# Editing an antibody Fv against GrlR

A surface that mixes β-strands with loops rich in glycine and proline poses a particular chemical problem. It offers exposed backbone, small nonpolar patches and charges of both signs, and a binder must repay the cost of stripping water from whichever polar groups it covers. The target here was GrlR, a negative regulator of type III secretion, from an Acidobacteriota bacterium.

Target sequence: MIDGLWIVQYHGPAGVGGGVVVFTKGQVLGGDSGFAYVGSYEQKGDVLKARVTATQFDPNIPSVLGVPGNHDLLIEEKVTNDTIDGTGALATHPDTKIVVRLTRHHKL

Starting Fv: VH: QVQLQQSGPELVRPGASVKISCKASGYNVILRGINWVKQRPGQGLEWIGWIIFFDDETKYNEKFKGKATLTVDKSSSTAFMQLSSLTSEDSAVYFCATRELDALKYWGQGTTVTVSS VL: DIVMTQAAFSNPVTLGTSASISCRSSKSLLNSDGNTYLYWYLQRPGQSPQLLIYRVSNRASGVPDRFSGSGSGTDFALRISRVEAEDVGVYYCGQSSKYSFTFGTGTKLELK

This is the structural model for those sequences.
């Protein structure tokens, strides 16, 4: 149902950014200008839960989360047609949040 | 400039409650937790808990569950801590603090609570 | 729960000499993400804690280079290479783990 290529827009404590993600067969794969995303998701109804590792490949691109290096994010989202809205938290610092909005670009 | 401005000192009686405040400015307050820390006279630092403006999510140190209640007012960017059923053990300086990176970097000036019979 | 242990006092130091403050945790602070979330704070009399070092060895902005941190696993140290009068106070190590913070008991730095 949510399988496809999605444009992600995100707002973290240290800034805003955007990227792309693919949802396919329980996997989340994607990236932005500085980070690669690899993770998994589960969907029950319109609720989507994900665990994503963001791996920094360009040290000159700062994280919008304000913490350097690689991070595990715990994300909870709600699917409404071609839009996904939600929040994520750093697994190590759950009082650091990120807000995300995804818009479907291409169905698989 | 990140600032955490706390309310003034409180002199209260045993068994009463007190509510102290921490006003945050100079950063995006919505997505970062406000942490509270206790320091008794001549003693170290003890973490109480955090609260997030975005969704009022809280986490408490087990030692402070039932003692401390954390709330926020998004419109004024102010976090509050209420301490209930006060005893002399609650006499302390209470700090609010928030992260910049992963560390608690920004600290309020502290609020002294004195519980006196 | 993680317990952070510090000696209550450092050996008294002469201005311009070096000091070292130790901190030990009851469990390894190495996180699965490869980071070690160990911090050092200075609290001067009547003041709020000031962040000096984050993640073992990184100086916070505005902190002089005479402060350095080291260690791994359960054993950590803060070194002050040329002690100045303004360095007098209580030094706390702290750790950040999932959902909690724990601080050491503090080490008071005194001048001879």
């Amino acid at each position: 149902m949510i399988d496809g290529l999605w444009i992600v827009q995100y707002h973290g404590p240290a800034g805003v950014g955007g990227g792309v993600v693919v949802f396919t067969k329980g996997q989340v794969l994607g990236g932005d200008s500085g980070f690669a995303y690899v993770g998994s998701y589960e969907q029950k109804g319109d609720v989507l839960k994900a665990r994503v590792t963001a791996t920094q490949f360009d040290p000159n691109i700062p994280s919008v989360l304000g913490v350097p290096g690689n991070h595990d994010l715990l994300i909870e989202e709600k699917v409404t047609n071609d839009t996904i809205d939600g929040t994520g938290a750093l697994a190590t610092h759950p009082d650091t949040k990120i807000v995300v909005r995804l818009t479907r670009h291409h169905k698989l | 400039q990140v600032q955490l401005q706390q309310s003034g000192p409180e002199l209260v009686r045993p068994g009463a409650s007190v509510k102290i405040s921490c006003k945050a400015s100079g950063y995006n307050v919505i997505l970062r937790g406000i942490n509270w820390v206790k320091q008794r006279p001549g003693q170290g630092l003890e973490w109480i808990g955090w609260i997030i403006f975005f969704d009022d999510e809280t986490k408490y140190n087990e030692k402070f569950k039932g003692k401390a209640t954390l709330t926020v007012d998004k419109s004024s960017s102010t976090a509050f801590m209420q301490l209930s059923s006060l005893t002399s053990e609650d006499s302390a300086v209470y700090f609010c603090a928030t992260r910049e990176l992963d560390a608690l970097k920004y600290w309020g000036q502290g609020t002294t609570v004195t519980v006196s019979s | 729960d993680i317990v952070m242990t510090q000696a209550a006092f450092s050996n008294p130091v002469t201005l311009g000499t070096s000091a070292s403050i130790s901190c030990r945790s009851s469990k390894s602070l190495l996180n699965s993400d490869g980071n070690t979330y160990l911090y050092w704070y200075l609290q001067r009399p009547g003041q709020s804690p000031q962040l000096l070092i984050y993640r073992v060895s990184n100086r916070a902005s505005g902190v002089p280079d005479r402060f350095s941190g080291s260690g791994s696993g359960t054993d950590f140290a803060l070194r002050i290479s040329r002690v100045e009068a303004e360095d007098v106070g209580v030094y706390y190590c702290g750790q950040s783990s999932k959902y909690s913070f724990t601080f050491g008991t503090g080490t008071k730095l005194e001048l001879k």

Nothing was measured in the laboratory: all structures and outcomes were computed by prediction. Each design was built on and compared with the template, meaning the best design so far. Antibody residues carry VH or VL, and all others belong to the target. Numbering runs sequentially along each chain, without an antibody numbering scheme.

## Design 1: VH Ile52 to Glu, VL Tyr37 to Gln

This pair ranked far worse than the starting Fv, which remained the template. VH Ile52 in CDR-H2 had rested against Asp95 and Lys97, and VL Tyr37 in CDR-L1 against Thr92 and His93. The edited Fv could not be placed reliably. A carboxylate beside Asp95 may have been repelled, but the lost aromatic packing could also have been responsible.

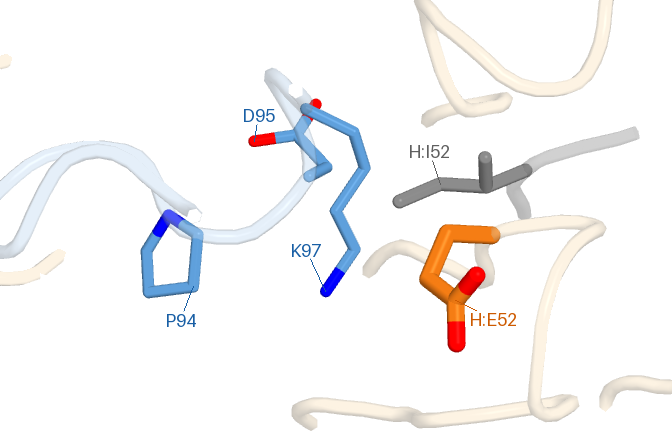
VH Ile52 to Glu with Pro94, Asp95 and Lys97, showing the old side chain in gray, the new one in orange and target residues in blue. Only one of the repeated predictions is pictured each time, with dashes for its possible hydrogen bonds; the description keeps to bonds found in a majority of the models.

## Design 2: VH Leu31 to Tyr, VL Tyr39 to Trp

These edits were predicted to be tolerated, without displacing the template. Like the leucine, VH Tyr31 in CDR-H1 covered His11, Gly12 and Pro13 and made a backbone hydrogen bond with Lys97, although its packing shifted from Lys97 to Val99. The patch apparently had room for a ring. VL position 39 made no lasting target contact with either side chain.

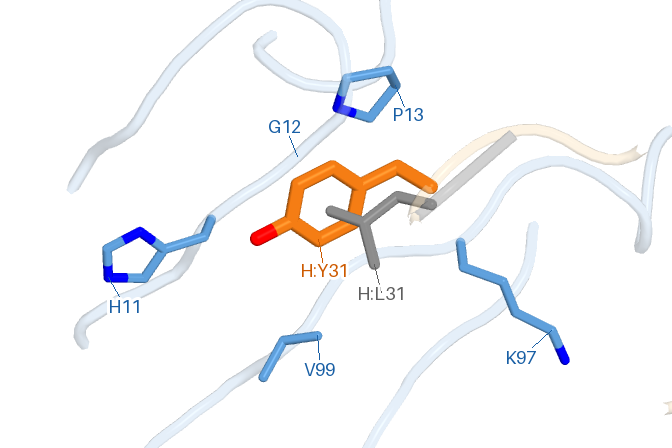
VH Leu31 to Tyr with His11, Gly12, Pro13, Lys97 and Val99.

## Design 3: VH Arg32 to Ser

Predicted affinity was lower, and the edit was dropped. The arginine in CDR-H1 had lain against Pro13, whereas serine only grazed Pro13 and Asp95. Arginine offers a long hydrocarbon stem as well as a charge, and serine was probably too short to cover the proline ring.

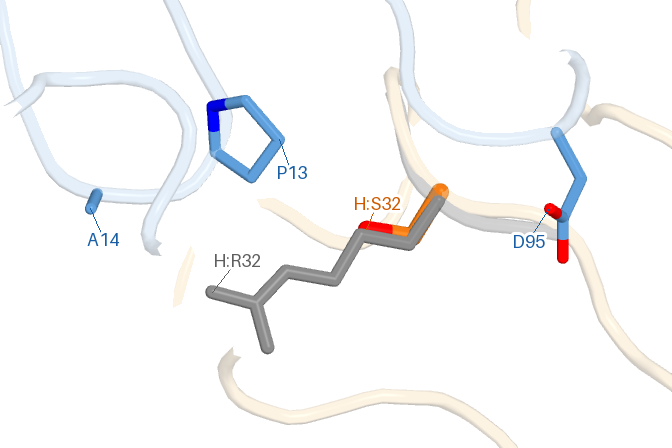
VH Arg32 to Ser with Pro13, Ala14 and Asp95.

## Design 4: VH Gly33 to Asn

This single edit was predicted to be severely damaging and was discarded. The glycine in CDR-H1 had formed a backbone-to-backbone hydrogen bond with Asp95, and with asparagine no dependable complex emerged. Such a bond brings the main chains close together, which probably left too little space for an amide side chain.

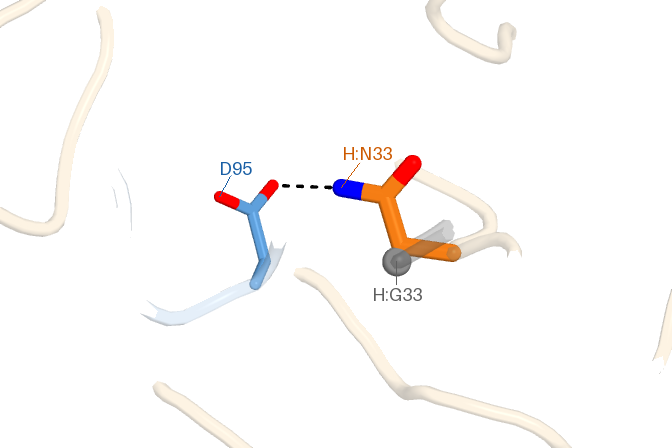
VH Gly33 to Asn with Asp95.

## Design 5: VH Arg99 to Ala, VL Asn31 to Asp

The design ranked much worse, leaving the template unchanged. VH Arg99 in CDR-H3 had packed against His93 and Asp95 and formed a salt bridge with the latter, while VL Asn31 had only brushed Thr92. The new binding mode was uncertain. Leaving Asp95 without a countercharge seemed the likelier cause, although the edits were not separated.

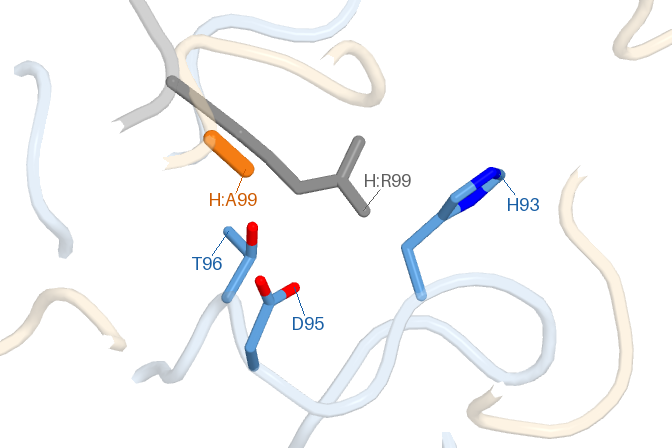
VH Arg99 to Ala with His93, Asp95 and Thr96.

## Design 6: VH Leu31 to Gln, VH Ile52 to Arg

Together these were expected to hurt badly, and neither was kept. Both original hydrophobic side chains had touched Lys97, and their polar replacements gave no trustworthy arrangement. Arginine might have crowded or repelled the lysine, or glutamine might have suited the Pro13 patch less well than leucine or tyrosine.

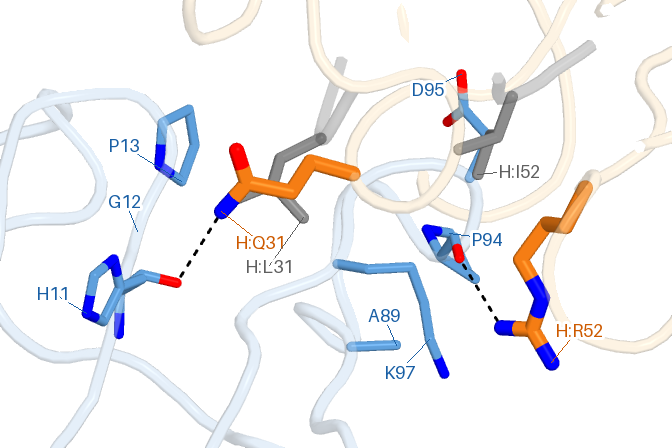
VH Leu31 to Gln and VH Ile52 to Arg with target residues including His11, Pro13, Asp95 and Lys97.

## Design 7: VH Glu57 to Met, VL Asp33 to Ser

Predicted affinity was far lower, so the template stayed. VH Glu57 in CDR-H2 had formed a salt bridge with Lys97, whereas VL Asp33 had scarcely reached Thr92. The variant's position on the target was unresolved. Methionine cannot pair with a lysine's charge, making the VH edit the stronger suspect.

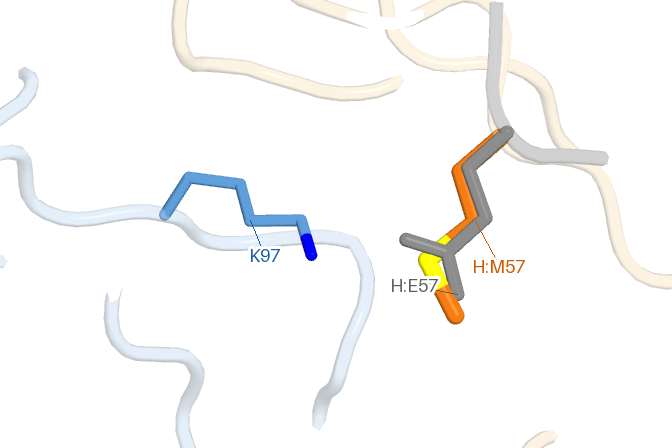
VH Glu57 to Met with Lys97.

## Design 8: VH Arg99 to Tyr, VH Asp102 to Gln

This CDR-H3 pair was predicted to be very harmful and was set aside. It removed the salt bridge to Asp95 and replaced an aspartate that had leaned on His93. No convincing pose resulted. As in design 5, the missing positive charge offered a plausible explanation, though tyrosine's bulk or the glutamine could have contributed.

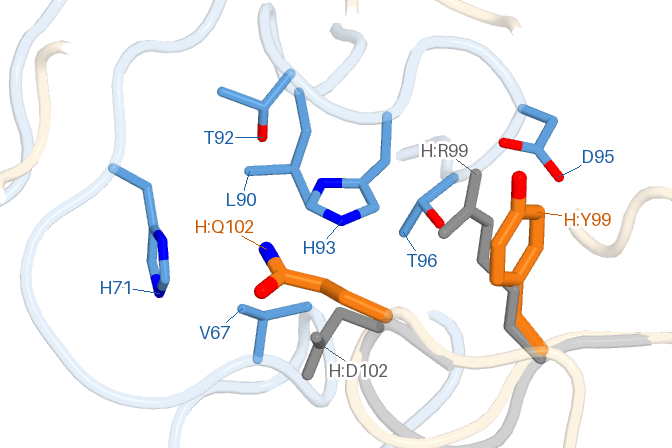
VH Arg99 to Tyr and VH Asp102 to Gln, laid onto the template's pose, with target residues including His93, Asp95 and Thr96.

## Design 9: VH Asn28 to Ser

The edit was predicted to be harmless but was not adopted. The asparagine in CDR-H1 had hydrogen-bonded to His11, while serine sat against Pro13 instead. VL Tyr37 also lost its packing on Thr92. The His11 bond thus appeared dispensable, perhaps because water could serve those polar groups equally well.

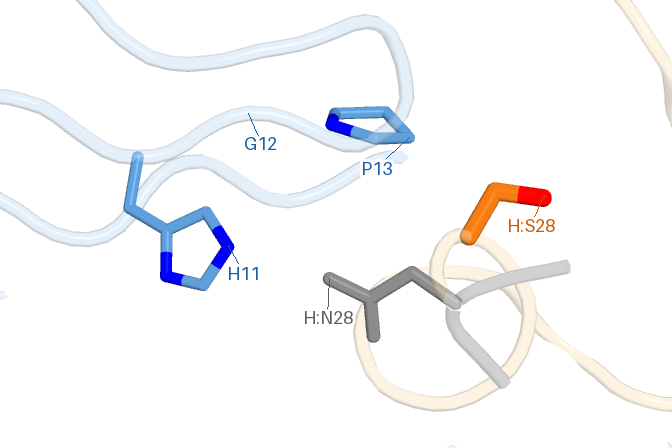
VH Asn28 to Ser with His11, Gly12 and Pro13.

## Design 10: VH Glu57 to Asp, VH Leu101 to His

This design ranked better and became the template. The shorter VH Asp57 retained the salt bridge to Lys97 and also packed against it, while nearby VH Asp55 gained its own bridge to that lysine. In CDR-H3, VH His101 kept leucine's contact with Gly66 and added a hydrogen bond to its backbone, which a leucine side chain cannot make. VH Arg99 also gained a hydrogen bond to His93. Better polar pairing at either edited site could have explained the gain.

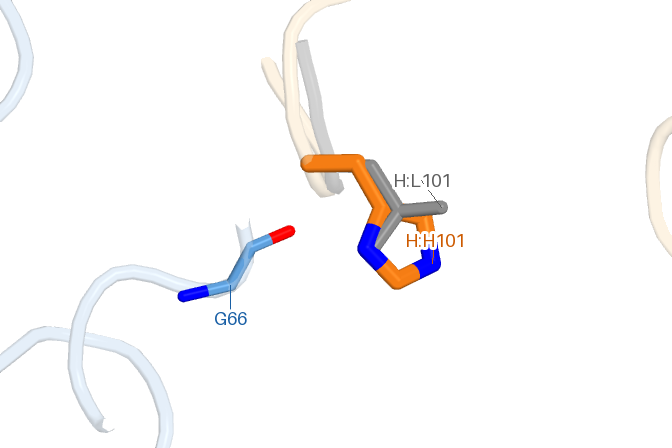
VH Leu101 to His with Gly66.

## Design 11: VH Asp55 to Tyr, VH Asp102 to Leu

The combination was expected to hurt and was not carried forward. VH Tyr55 exchanged the Lys97 salt bridge for packing and a hydrogen bond with Thr87. VH Leu102 extended beyond His93 to Val67, Leu90 and Thr96. Meanwhile VH Asp57 stopped packing against Lys97, and VH Arg99 lost its hold on His93. The broader nonpolar contact apparently failed to repay the disruption of these charged residues.

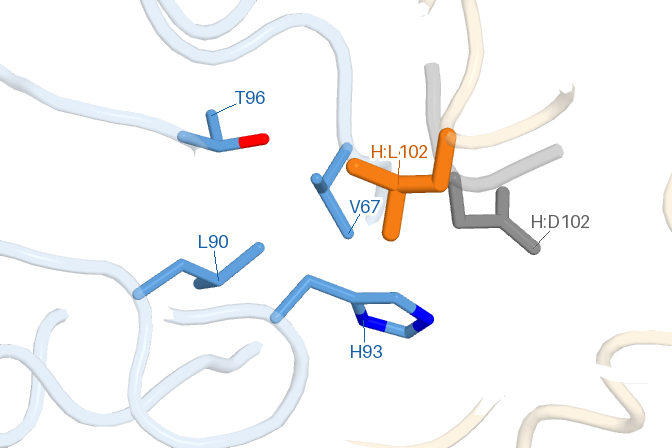
VH Asp102 to Leu with Val67, Leu90, His93 and Thr96.

## Design 12: VH Asn28 to Gly

Predicted affinity was higher, and this became the template. Glycine gave up the His11 hydrogen bond and hardly met Pro13, but its neighbour VH Tyr27 settled against Pro13, Ala14 and Gly15. VH Arg99 lost its hydrogen bond to His93. Since serine had brought no gain on the earlier template, the benefit may have come from glycine's backbone freedom letting CDR-H1 fit more closely.

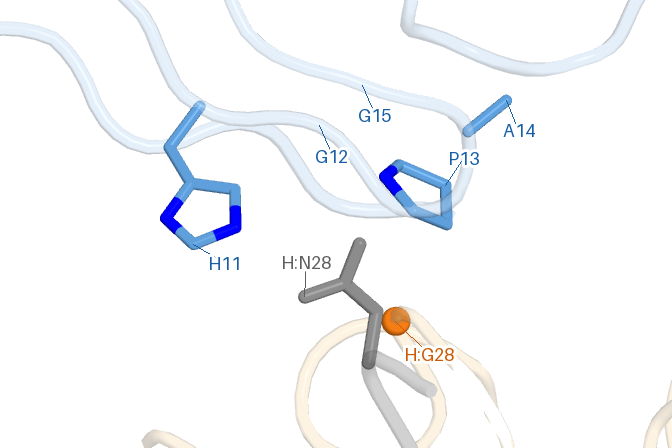
VH Asn28 to Gly with His11, Gly12, Pro13, Ala14 and Gly15.

## Design 13: VH Asp102 to Thr, VL Asn35 to Tyr

These edits were predicted to be advantageous, and both entered the template. VH Thr102 preserved the packing against His93 without a charge. In CDR-L1, VL Tyr35 reached the backbone of Asn70 with a hydrogen bond, where asparagine had made no stable contact. VL Arg55 and VL Lys98 gained bonds to the backbones of Pro68 and Thr92, respectively, while VH Arg99 stopped packing against His93. Greater VL involvement was a plausible reason, but neither edit could be credited alone.

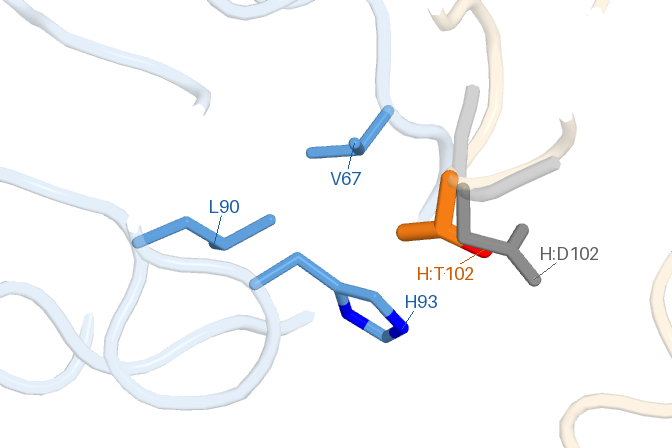
VH Asp102 to Thr with Val67, Leu90 and His93.

## Design 14: VH Ile30 to Arg, VH Gly33 to Ser

The design ranked level with the template, which was retained. VH position 30 had no persistent target contact before or after. VH Ser33 packed against Asp95 and hydrogen-bonded to it in place of glycine's backbone bond. However, VH Asn35 lost its bond to Asp95, and VH Leu31 let go of Lys97, which VH Phe54 now touched. Serine seemed small enough to fit where asparagine had not, though it only traded contacts.

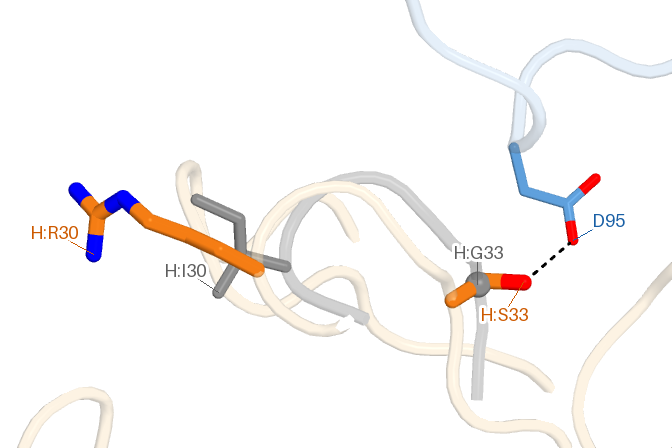
VH Ile30 to Arg and VH Gly33 to Ser with Asp95.

## Design 15: VH Tyr27 to Phe

Predicted affinity was essentially unchanged, and so was the template. Phenylalanine covered Pro13, Ala14 and Gly15 just as tyrosine had, suggesting that the hydroxyl contributed little to this contact.

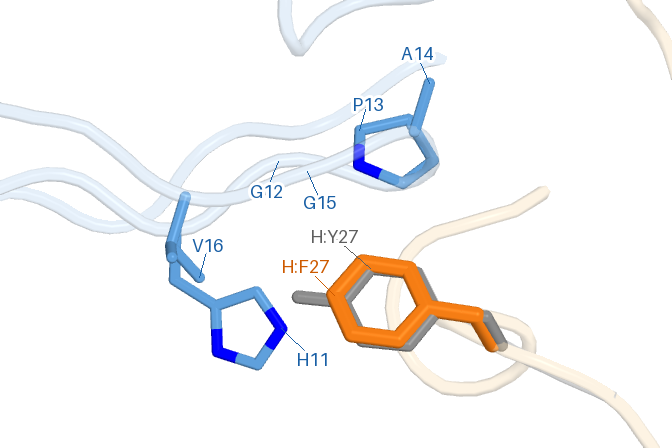
VH Tyr27 to Phe with target residues including Pro13, Ala14 and Gly15.

## Design 16: VH Ile52 to Ser

This edit was predicted to be tolerated and was not taken up. Serine gave up isoleucine's packing on Asp95 and only skimmed Lys97, while VH Arg99 and VL Lys98 gained packing against His93 and Thr92, respectively. Hydrophobic bulk seemed optional here. Any harm from this position in designs 1 and 6 therefore more likely came from the incoming charge or size.

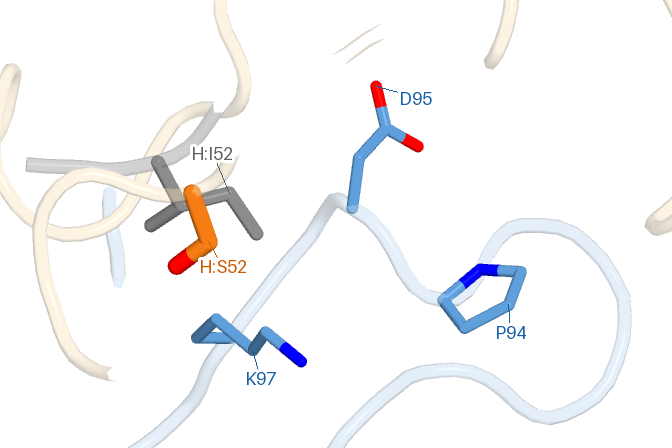
VH Ile52 to Ser with Pro94, Asp95 and Lys97.

## Design 17: VH Tyr27 to Arg, VH Arg99 to Lys

The pair ranked about the same, and the template stood. VH Lys99 reproduced arginine's packing and salt bridge with Asp95, supporting the inference that positive charge was what mattered. VH Arg27 made only glancing contact with Pro13 and Gly15. The contacts did not explain why losing the ring cost so little, and this cautioned against attributing design 12's gain to aromatic packing alone.

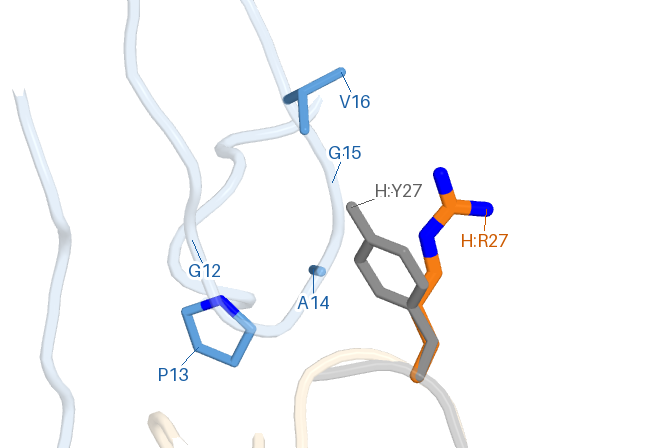
VH Tyr27 to Arg with target residues including Pro13, Ala14 and Gly15.

## The resulting Fv and what the target wanted

Design 13 was the best overall, ranking far better than the start, with a confidently predicted interface. It carried VH Asn28 to Gly, VH Glu57 to Asp, VH Leu101 to His, VH Asp102 to Thr and VL Asn35 to Tyr.

Final Fv: VH: QVQLQQSGPELVRPGASVKISCKASGYGVILRGINWVKQRPGQGLEWIGWIIFFDDDTKYNEKFKGKATLTVDKSSSTAFMQLSSLTSEDSAVYFCATREHTALKYWGQGTTVTVSS VL: DIVMTQAAFSNPVTLGTSASISCRSSKSLLNSDGYTYLYWYLQRPGQSPQLLIYRVSNRASGVPDRFSGSGSGTDFALRISRVEAEDVGVYYCGQSSKYSFTFGTGTKLELK

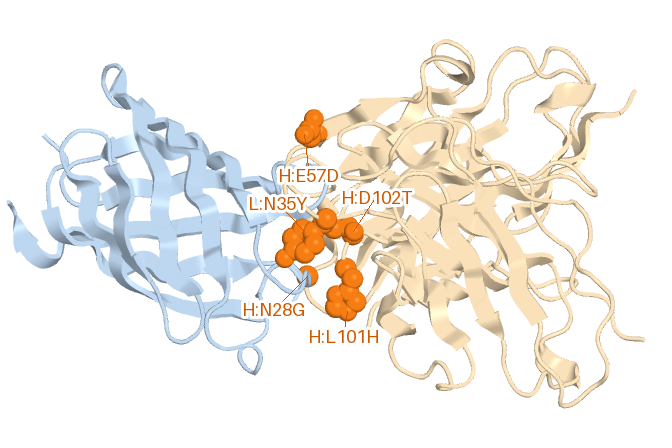
The whole final complex, with the target in pale blue, the Fv in pale orange and side chains differing from the start as orange spheres.

The predictions favored a binder that answered both Asp95 and Lys97 with opposite charges: arginine or lysine at VH 99 for the former, and carboxylates at VH 55 and VH 57 for the latter. Around them, VH Trp50 and VL Tyr99 covered Pro94, and VH Phe54 covered Thr87 and Val99, although these three antibody positions were never varied.

Near Pro13, the predictions favored glycine at VH 28, leucine or tyrosine at VH 31, and arginine over serine at VH 32, while VH 27 was permissive. VH 33 was best kept as small as glycine or serine. Hydrogen bonds from VH His101 and VL Tyr35 to the backbones of Gly66 and Asn70, and VH Thr102 beside His93, accompanied gains, though each arrived in a pair of edits.

The predictions argued against asparagine at VH 33 and serine at VH 32. With less certainty, because those edits were paired, they also disfavored a long charged side chain at VH 52 and any edit that gave up a salt bridge to Asp95 or Lys97, even in return for more nonpolar contact.